User: Which residue stands out at the binding site on HxlR, the bacterial HTH-type transcriptional activator?

Expert: The site's only tryptophan, a broad aromatic side chain on a helix, near leucine, isoleucine and methionine residues. All structures and binding effects here are computed predictions, not laboratory measurements.

User: The target is MTAHLKQPGEPIAEDCPMRAAMSAIGGKWSLILLYWLDKAPRRFNELQRLVPDISHKVLTEVLRTLEDEALITRTVCGTNVEYAISPHGQSASPLIDAIHDWGQAHLARSMSAQR

The starting minibinder, our first reference, is SSVVEKLEASGLSREERLERARILLFLARSFRARMREEHREEIREARESGEVSEEEIREMERDFREFDRVLEEIIRELEDYIRRNS

Structure prediction before any mutation:
Amino acid sequence: MTAHLKQPGEPIAEDCPMRAAMSAIGGKWSLILLYWLDKAPRRFNELQRLVPDISHKVLTEVLRTLEDEALITRTVCGTNVEYAISPHGQSASPLIDAIHDWGQAHLARSMSAQR
Amino acid sequence: SSVVEKLEASGLSREERLERARILLFLARSFRARMREEHREEIREARESGEVSEEEIREMERDFREFDRVLEEIIRELEDYIRRNS
């Protein structure tokens, strides 16, 4: 669970199942960032806005790690830098989907237990 | 549906699906190893903190076992797919 806990009746944020899965099993940022980069190429500041609870330092470190592992690409065009999921990273989409689905089921069980 | 079913429904050629299956297998194995290590560390920290009840720790272990079984199944299916199509 994050500090941005939803109130009863509020819609769940789009990456909330991924956050729930990562919280339950201890993994954190790599899969959340891959989730967003699988949807579209992103600049650093956009990723920061999409994942507001990640620090600037941690975001820098995780993006570097994902690039070193060839899961994302970093493209420089003039003064602009964009990150995008790589062809290797795209092969992870079924894995990312499976983790998201598990997180959704886990989140549903947690909400049921509150009643 | 299974990861292999999604791969087969992709519209890619057989050669392209096999290449993607190999990449996905590598990623799934790497991810599983990382998650096992992070889980062990999380459990260790929870016990040492004194702030997490034994029941909460059992729930964390149960959730991880369920998740690890999903990854194991994905890996096994990919291994079988690659074997059948190599």
């Amino acid at each position: 669970m994050t500090a941005h806990l939803k109130q009863p009746g509020e819609p769940i944020a789009e990456d909330c199942p991924m956050r729930a899965a990562m919280s339950a099993i201890g993994g954190k940022w790599s899969l959340i960032l891959l989730y967003w980069l699988d949807k579209a190429p992103r600049r650093f500041n956009e990723l920061q806005r999409l994942v507001p609870d990640i620090s600037h330092k941690v975001l820098t470190e995780v993006l570097r790690t994902l690039e070193d592992e060839a899961l994302i690409t970093r493209t420089v065009c003039g003064t602009n830098v964009e990150y995008a999921i790589s062809p290797h990273g795209q092969s992870a989409s079924p894995l990312i989907d499976a983790i998201h689905d598990w997180g959704q089921a886990h989140l549903a069980r947690s909400m049921s237990a509150q009643r | 549906s299974s990861v292999v079913e999604k791969l087969e429904a992709s519209g890619l050629s057989r050669e392209e699906r096999l290449e993607r299956a190999r990449i996905l297998l590598f990623l799934a194995r790497s991810f599983r190893a990382r998650m096992r290590e992070e889980h062990r560390e999380e459990i260790r920290e929870a016990r040492e903190s004194g702030e997490v009840s034994e029941e909460e720790i059992r729930e964390m272990e149960r959730d991880f076992r369920e998740f690890d079984r999903v990854l194991e199944e994905i890996i096994r299916e990919l291994e079988d797919y690659i074997r059948r199509n190599s």

What does the mutation V70F do, in the binder's third helix?

Expert: Val70 has no consistent contact with the target. Phenylalanine is predicted to stabilize the complex, so this design becomes the reference. The ring meets target Ala98, Ile99 and Trp102, probably covering nonpolar surface beyond valine's reach. Binder Ile74 also gains target Leu95.

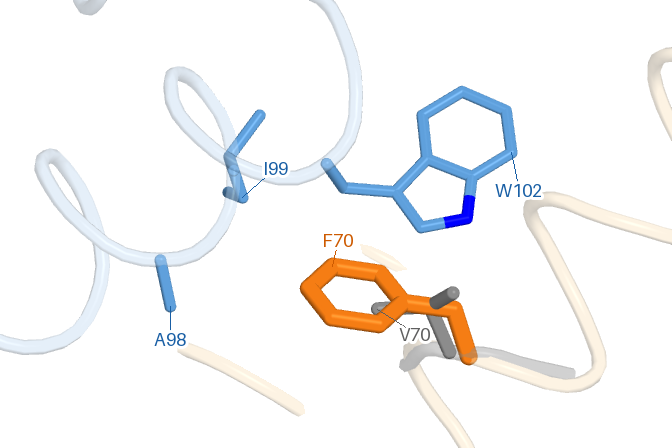
V70F by target Ala98, Ile99 and Trp102 (blue), with the old side chain (gray) laid onto the pose of the new one (orange). Throughout, dashed lines are the polar contacts of just the one model drawn; the text goes by what most predictions agree on, which may be fewer bonds.

User: What about F26Y with F67W?

Expert: Phe26, in the second helix, has no stable partner, while Phe67 rests against target Ile99 and Trp102. The modelled interface deteriorates, and the reference stays. Tyr26 finds no partner and Trp67 keeps the same ones, so the contacts leave the loss unexplained.

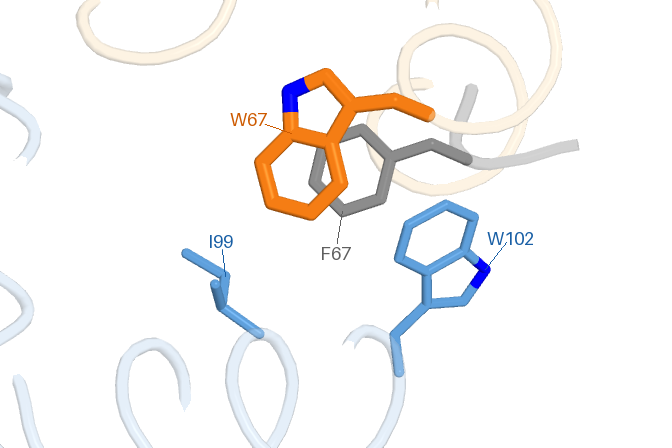
F67W beside target Ile99 and Trp102.

User: And L24Y with F67L?

Expert: Leu24, in the second helix, lies against target Ser91, Ala92, Pro94 and Leu95, and Phe67 against Ile99 and Trp102. The pair is strongly disfavored by the calculation and is dropped. No reliable binding arrangement emerges, and either mutation could be responsible.

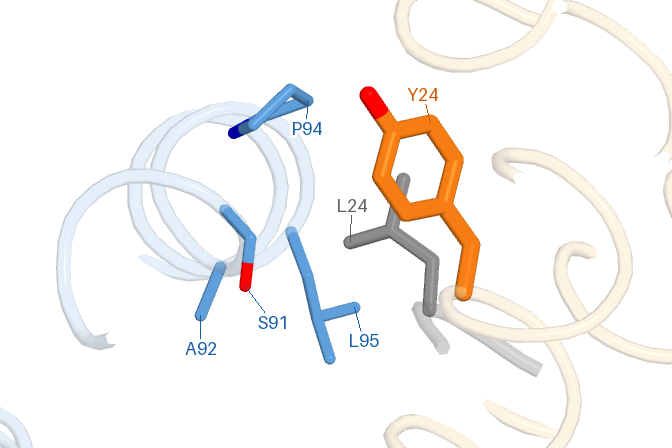
L24Y with target Ser91, Ala92, Pro94 and Leu95.

User: How does L24K fare alone?

Expert: It replaces the same leucine on that largely nonpolar patch. Predicted binding is much weaker, so leucine stays. The model cannot place this binder with confidence, plausibly because burying lysine's charge there is costly.

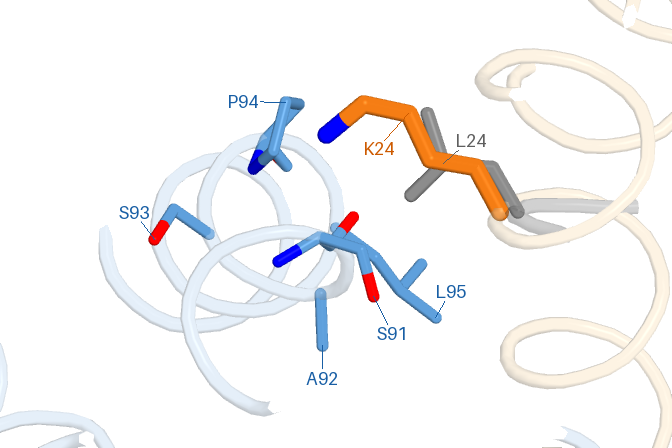
L24K laid onto the earlier pose, near target Ala92, Pro94 and Leu95.

User: What happens with I23W and F31Y?

Expert: In the second helix, Ile23 touches target Ser91, and Phe31 touches Leu31 and Ile99. Together they are computed to be favorable, and both enter the reference. Trp23 reaches target Ala21 and His88 and hydrogen-bonds to Ser91. Tyr31 keeps the old partners, while binder Leu24 loses Leu95. Tryptophan's size and polar NH may help, but the credit cannot be divided.

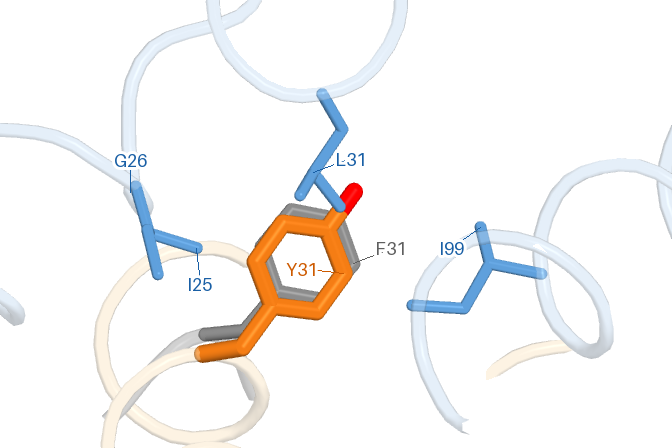
F31Y among target Ile25, Gly26, Leu31 and Ile99.

User: What about K6Q, S30A, A33M and D63H together?

Expert: Lys6, in the first helix, touches target Pro94 and forms a salt bridge with Asp97. Ser30 meets Met22, Ala33 has no regular partner, and Asp63 meets His106. The modelled interface improves, and all four are carried forward.

Gln6 keeps Pro94 without the salt bridge. Ala30 contacts target Met18, Ala21 and Met22, Met33 contacts both methionines, and His63 adds Trp102. Binder Phe26 and Arg34 gain Pro17 and Met22, respectively. Broader nonpolar coverage may explain the result, though no mutation is isolated.

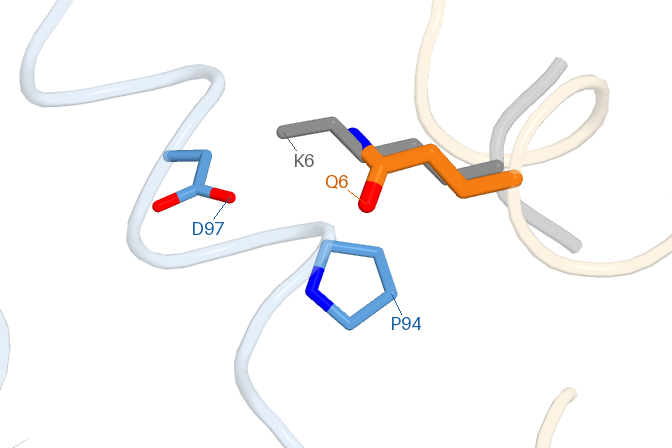
K6Q near target Pro94 and Asp97.

User: And L27V with M33F?

Expert: Leu27 sits against target Ile25 and Ala92, and Met33 against Met18 and Met22. This design is predicted to destabilize the complex and is set aside. Val27 trades Ala92 for Leu95, Phe33 keeps only Met22, and binder Phe26 loses Pro17. The shorter valine or the stiffer ring may fit less well.

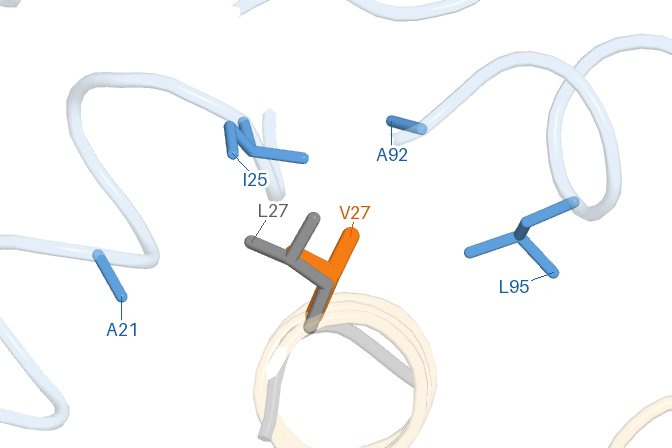
L27V amid target Ala21, Ile25, Ala92 and Leu95.

User: What does V3Y do?

Expert: Val3, in the first helix, touches target Pro94. The calculation strongly disfavors tyrosine, so valine remains. Tyr3 still touches Pro94, so the contacts offer no explanation, although its bulk could be awkward.

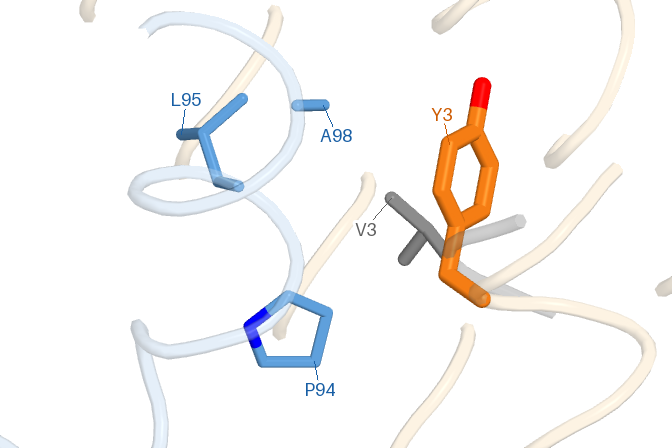
V3Y near target Pro94, Leu95 and Ala98.

User: And R29F?

Expert: Arg29, in the second helix, only grazes target Met18. Predicted binding is essentially unchanged, and the reference stands. Phe29 makes no lasting contact, suggesting that this position lies outside the main interface.

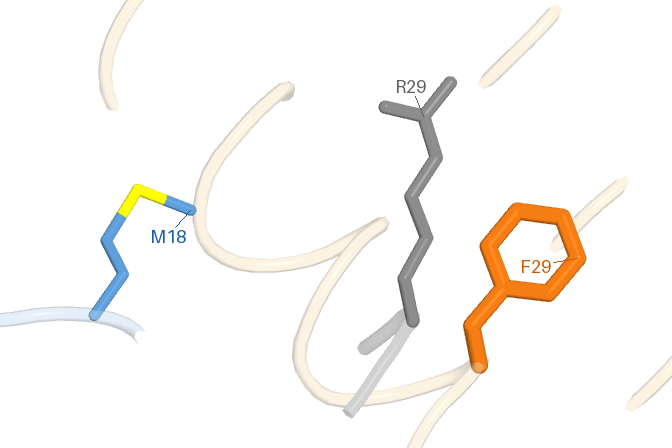
R29F with target Met18.

User: How about L24M?

Expert: Leu24 now touches target Ala92 and Pro94. Methionine is favored by the calculation and joins the reference. It keeps both and recovers Leu95, probably because its flexible, nonpolar chain follows the surface. Binder Trp23 gains target Leu71 and a hydrogen bond to the His88 backbone, while binder Leu27 loses Ala92.

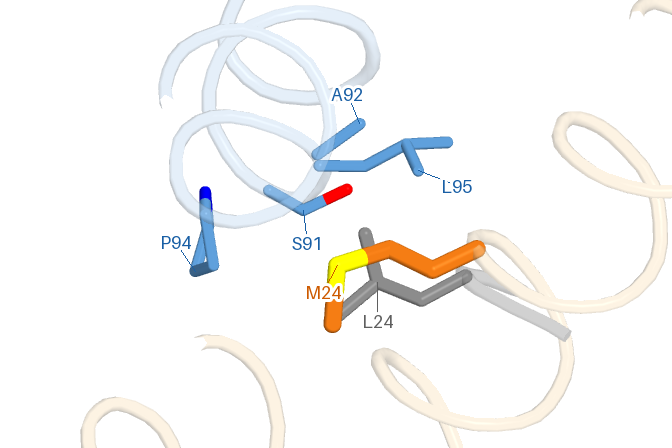
L24M beside target Ser91, Ala92, Pro94 and Leu95.

User: What follows from W23V?

Expert: Trp23 contacts target Leu71, His88 and Ser91, with hydrogen bonds to Ser91 and the His88 backbone. The modelled interface deteriorates sharply, so tryptophan is retained. Val23 merely brushes His88 and Ser91, and binder Ala30 and Tyr31 also lose contacts. Valine has neither the reach nor a side-chain hydrogen-bond donor, which suggests that tryptophan anchors this end.

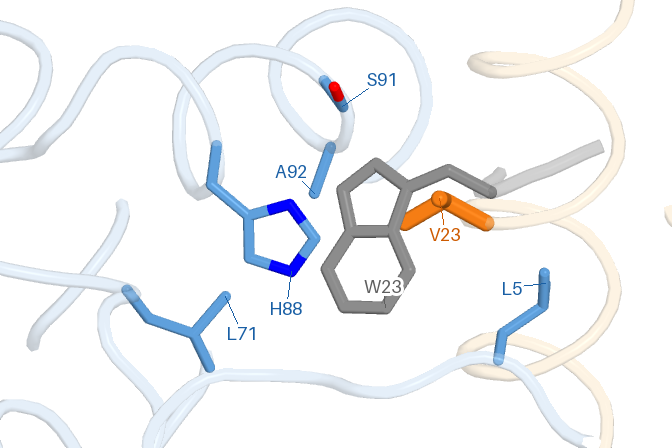
W23V with target Leu71, His88 and Ser91.

User: What about L27A, A28S, A30L and R34L?

Expert: Along the second helix, Leu27 meets target Ile25, Ala28 meets Leu95, Ala30 meets Ala21 and Met22, and Arg34 meets Met22 and Gly26. The set is computed to be highly unfavorable and is discarded. There is no dependable model of the complex. Lost packing at 27 or crowding at 30 could contribute, but the effects are inseparable.

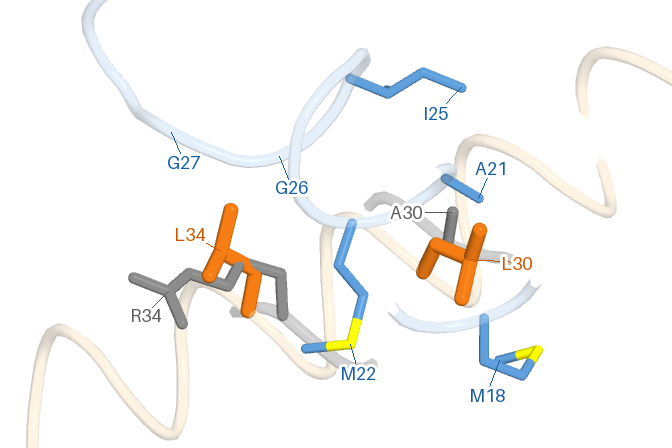
A30L and R34L near target Ala21, Met22, Ile25 and Gly26.

User: And M24N?

Expert: Met24 covers target Ala92, Pro94 and Leu95. Predicted binding is weaker, so methionine stays. Asn24 touches Pro94 and hydrogen-bonds to the backbone of Ser91 and Leu95, but binder Trp23 loses Leu71 and its bond to His88. The new polar contacts apparently fail to repay the lost nonpolar ones.

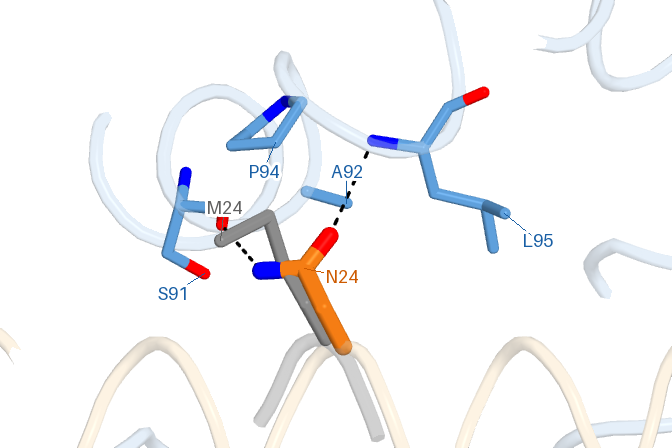
M24N beside target Ser91, Ala92, Pro94 and Leu95.

User: How do M24A, M33W, E66D and F67Y fare?

Expert: Met24 covers that same patch, and Met33 touches target Met18 and Met22. Glu66 skims Trp102, His106 and Arg109, while Phe67 contacts Ile99 and Trp102. The combination is predicted to destabilize the complex greatly and is not kept. The binder's placement is uncertain. Shrinking residue 24 may remove useful packing, but any of the four could matter.

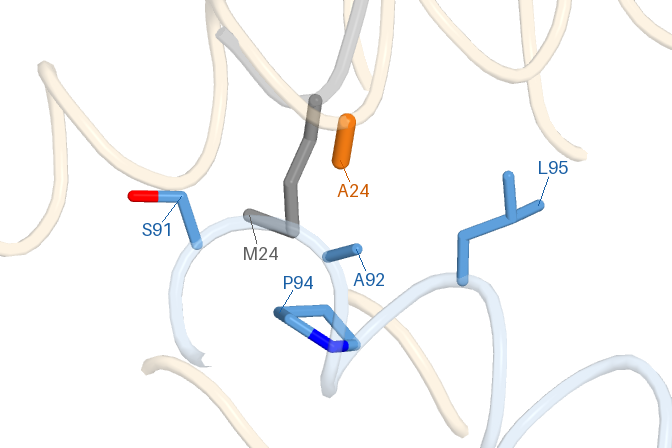
M24A with target Ser91, Ala92, Pro94 and Leu95.

User: What about Y31F with E66R?

Expert: Tyr31 contacts target Ile25, Gly26, Leu31 and Ile99, and Glu66 lightly touches Trp102, His106 and Arg109. Predicted binding is far weaker, leaving the reference unchanged. Phe31 loses Gly26, Arg66 only grazes Trp102, and binder Phe26, Ala30 and Arg34 lose contacts with the target's methionines. The missing hydroxyl or repulsion from target Arg109 could be at fault.

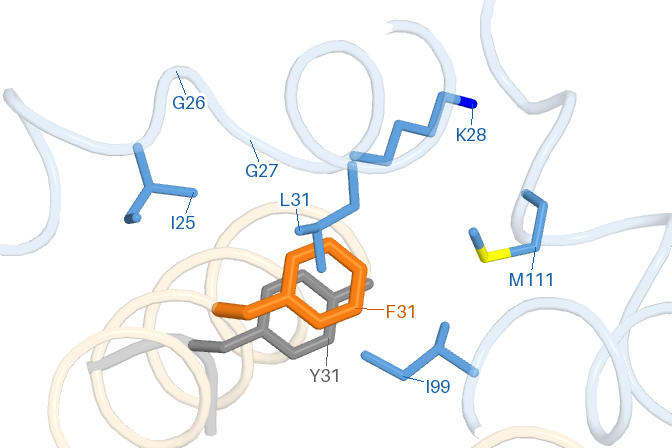
Y31F among target Ile25, Gly26, Leu31 and Ile99.

User: And R22L with R29Q?

Expert: Neither arginine, both in the second helix, holds a contact with the target. The pair is computed to be unfavorable and is left out. Neither replacement finds a partner either, so the contacts do not account for it.

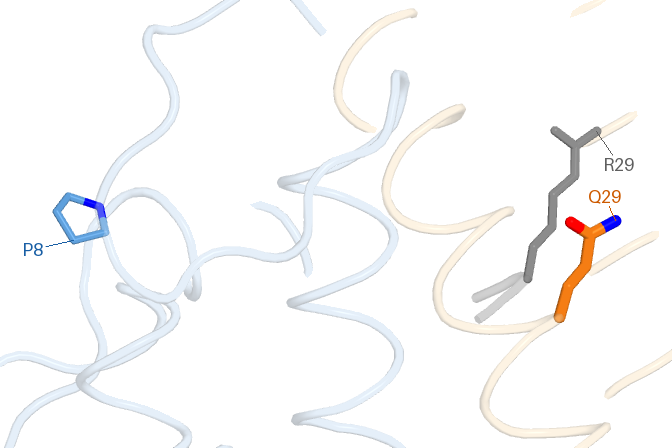
R29Q with target Pro8.

User: Which design is best overall?

Expert: The one carrying K6Q, I23W, L24M, S30A, F31Y, A33M, D63H and V70F. Its modelled interface is confident, and predicted binding is far stronger than at the start.

Its sequence is SSVVEQLEASGLSREERLERARWMLFLARAYRMRMREEHREEIREARESGEVSEEEIREMERHFREFDRFLEEIIRELEDYIRRNS

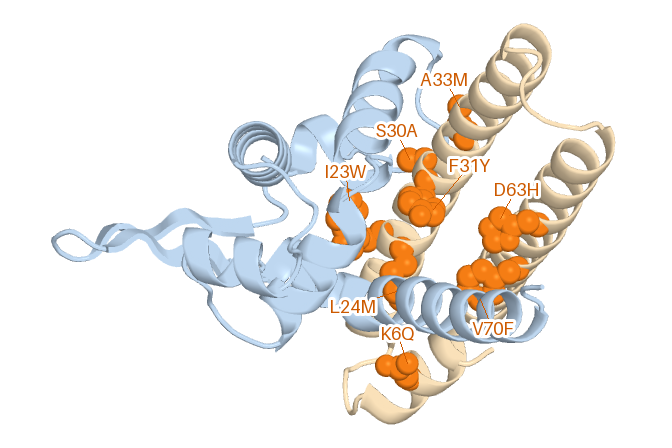
The final complex, with the target pale blue, the binder pale orange and the mutated side chains as orange spheres.

User: So what does this target want from a binder?

Expert: The predictions favor broad nonpolar coverage from the second and third helices. Single mutations give the clearest evidence: tryptophan at 23 for target Leu71, His88 and Ser91; methionine at 24 for Ala92, Pro94 and Leu95; and phenylalanine at 70 for Ala98, Ile99 and Trp102.

Grouped mutations lend less certain support to binder Leu27 and Tyr31 around target Ile25, a small Ala30 and flexible Met33 against Met22, and His63 and Phe67 beside Trp102.

The calculations argue against lysine or asparagine at 24, valine at 23 and tyrosine at 3, while a ring at 29 brings no gain.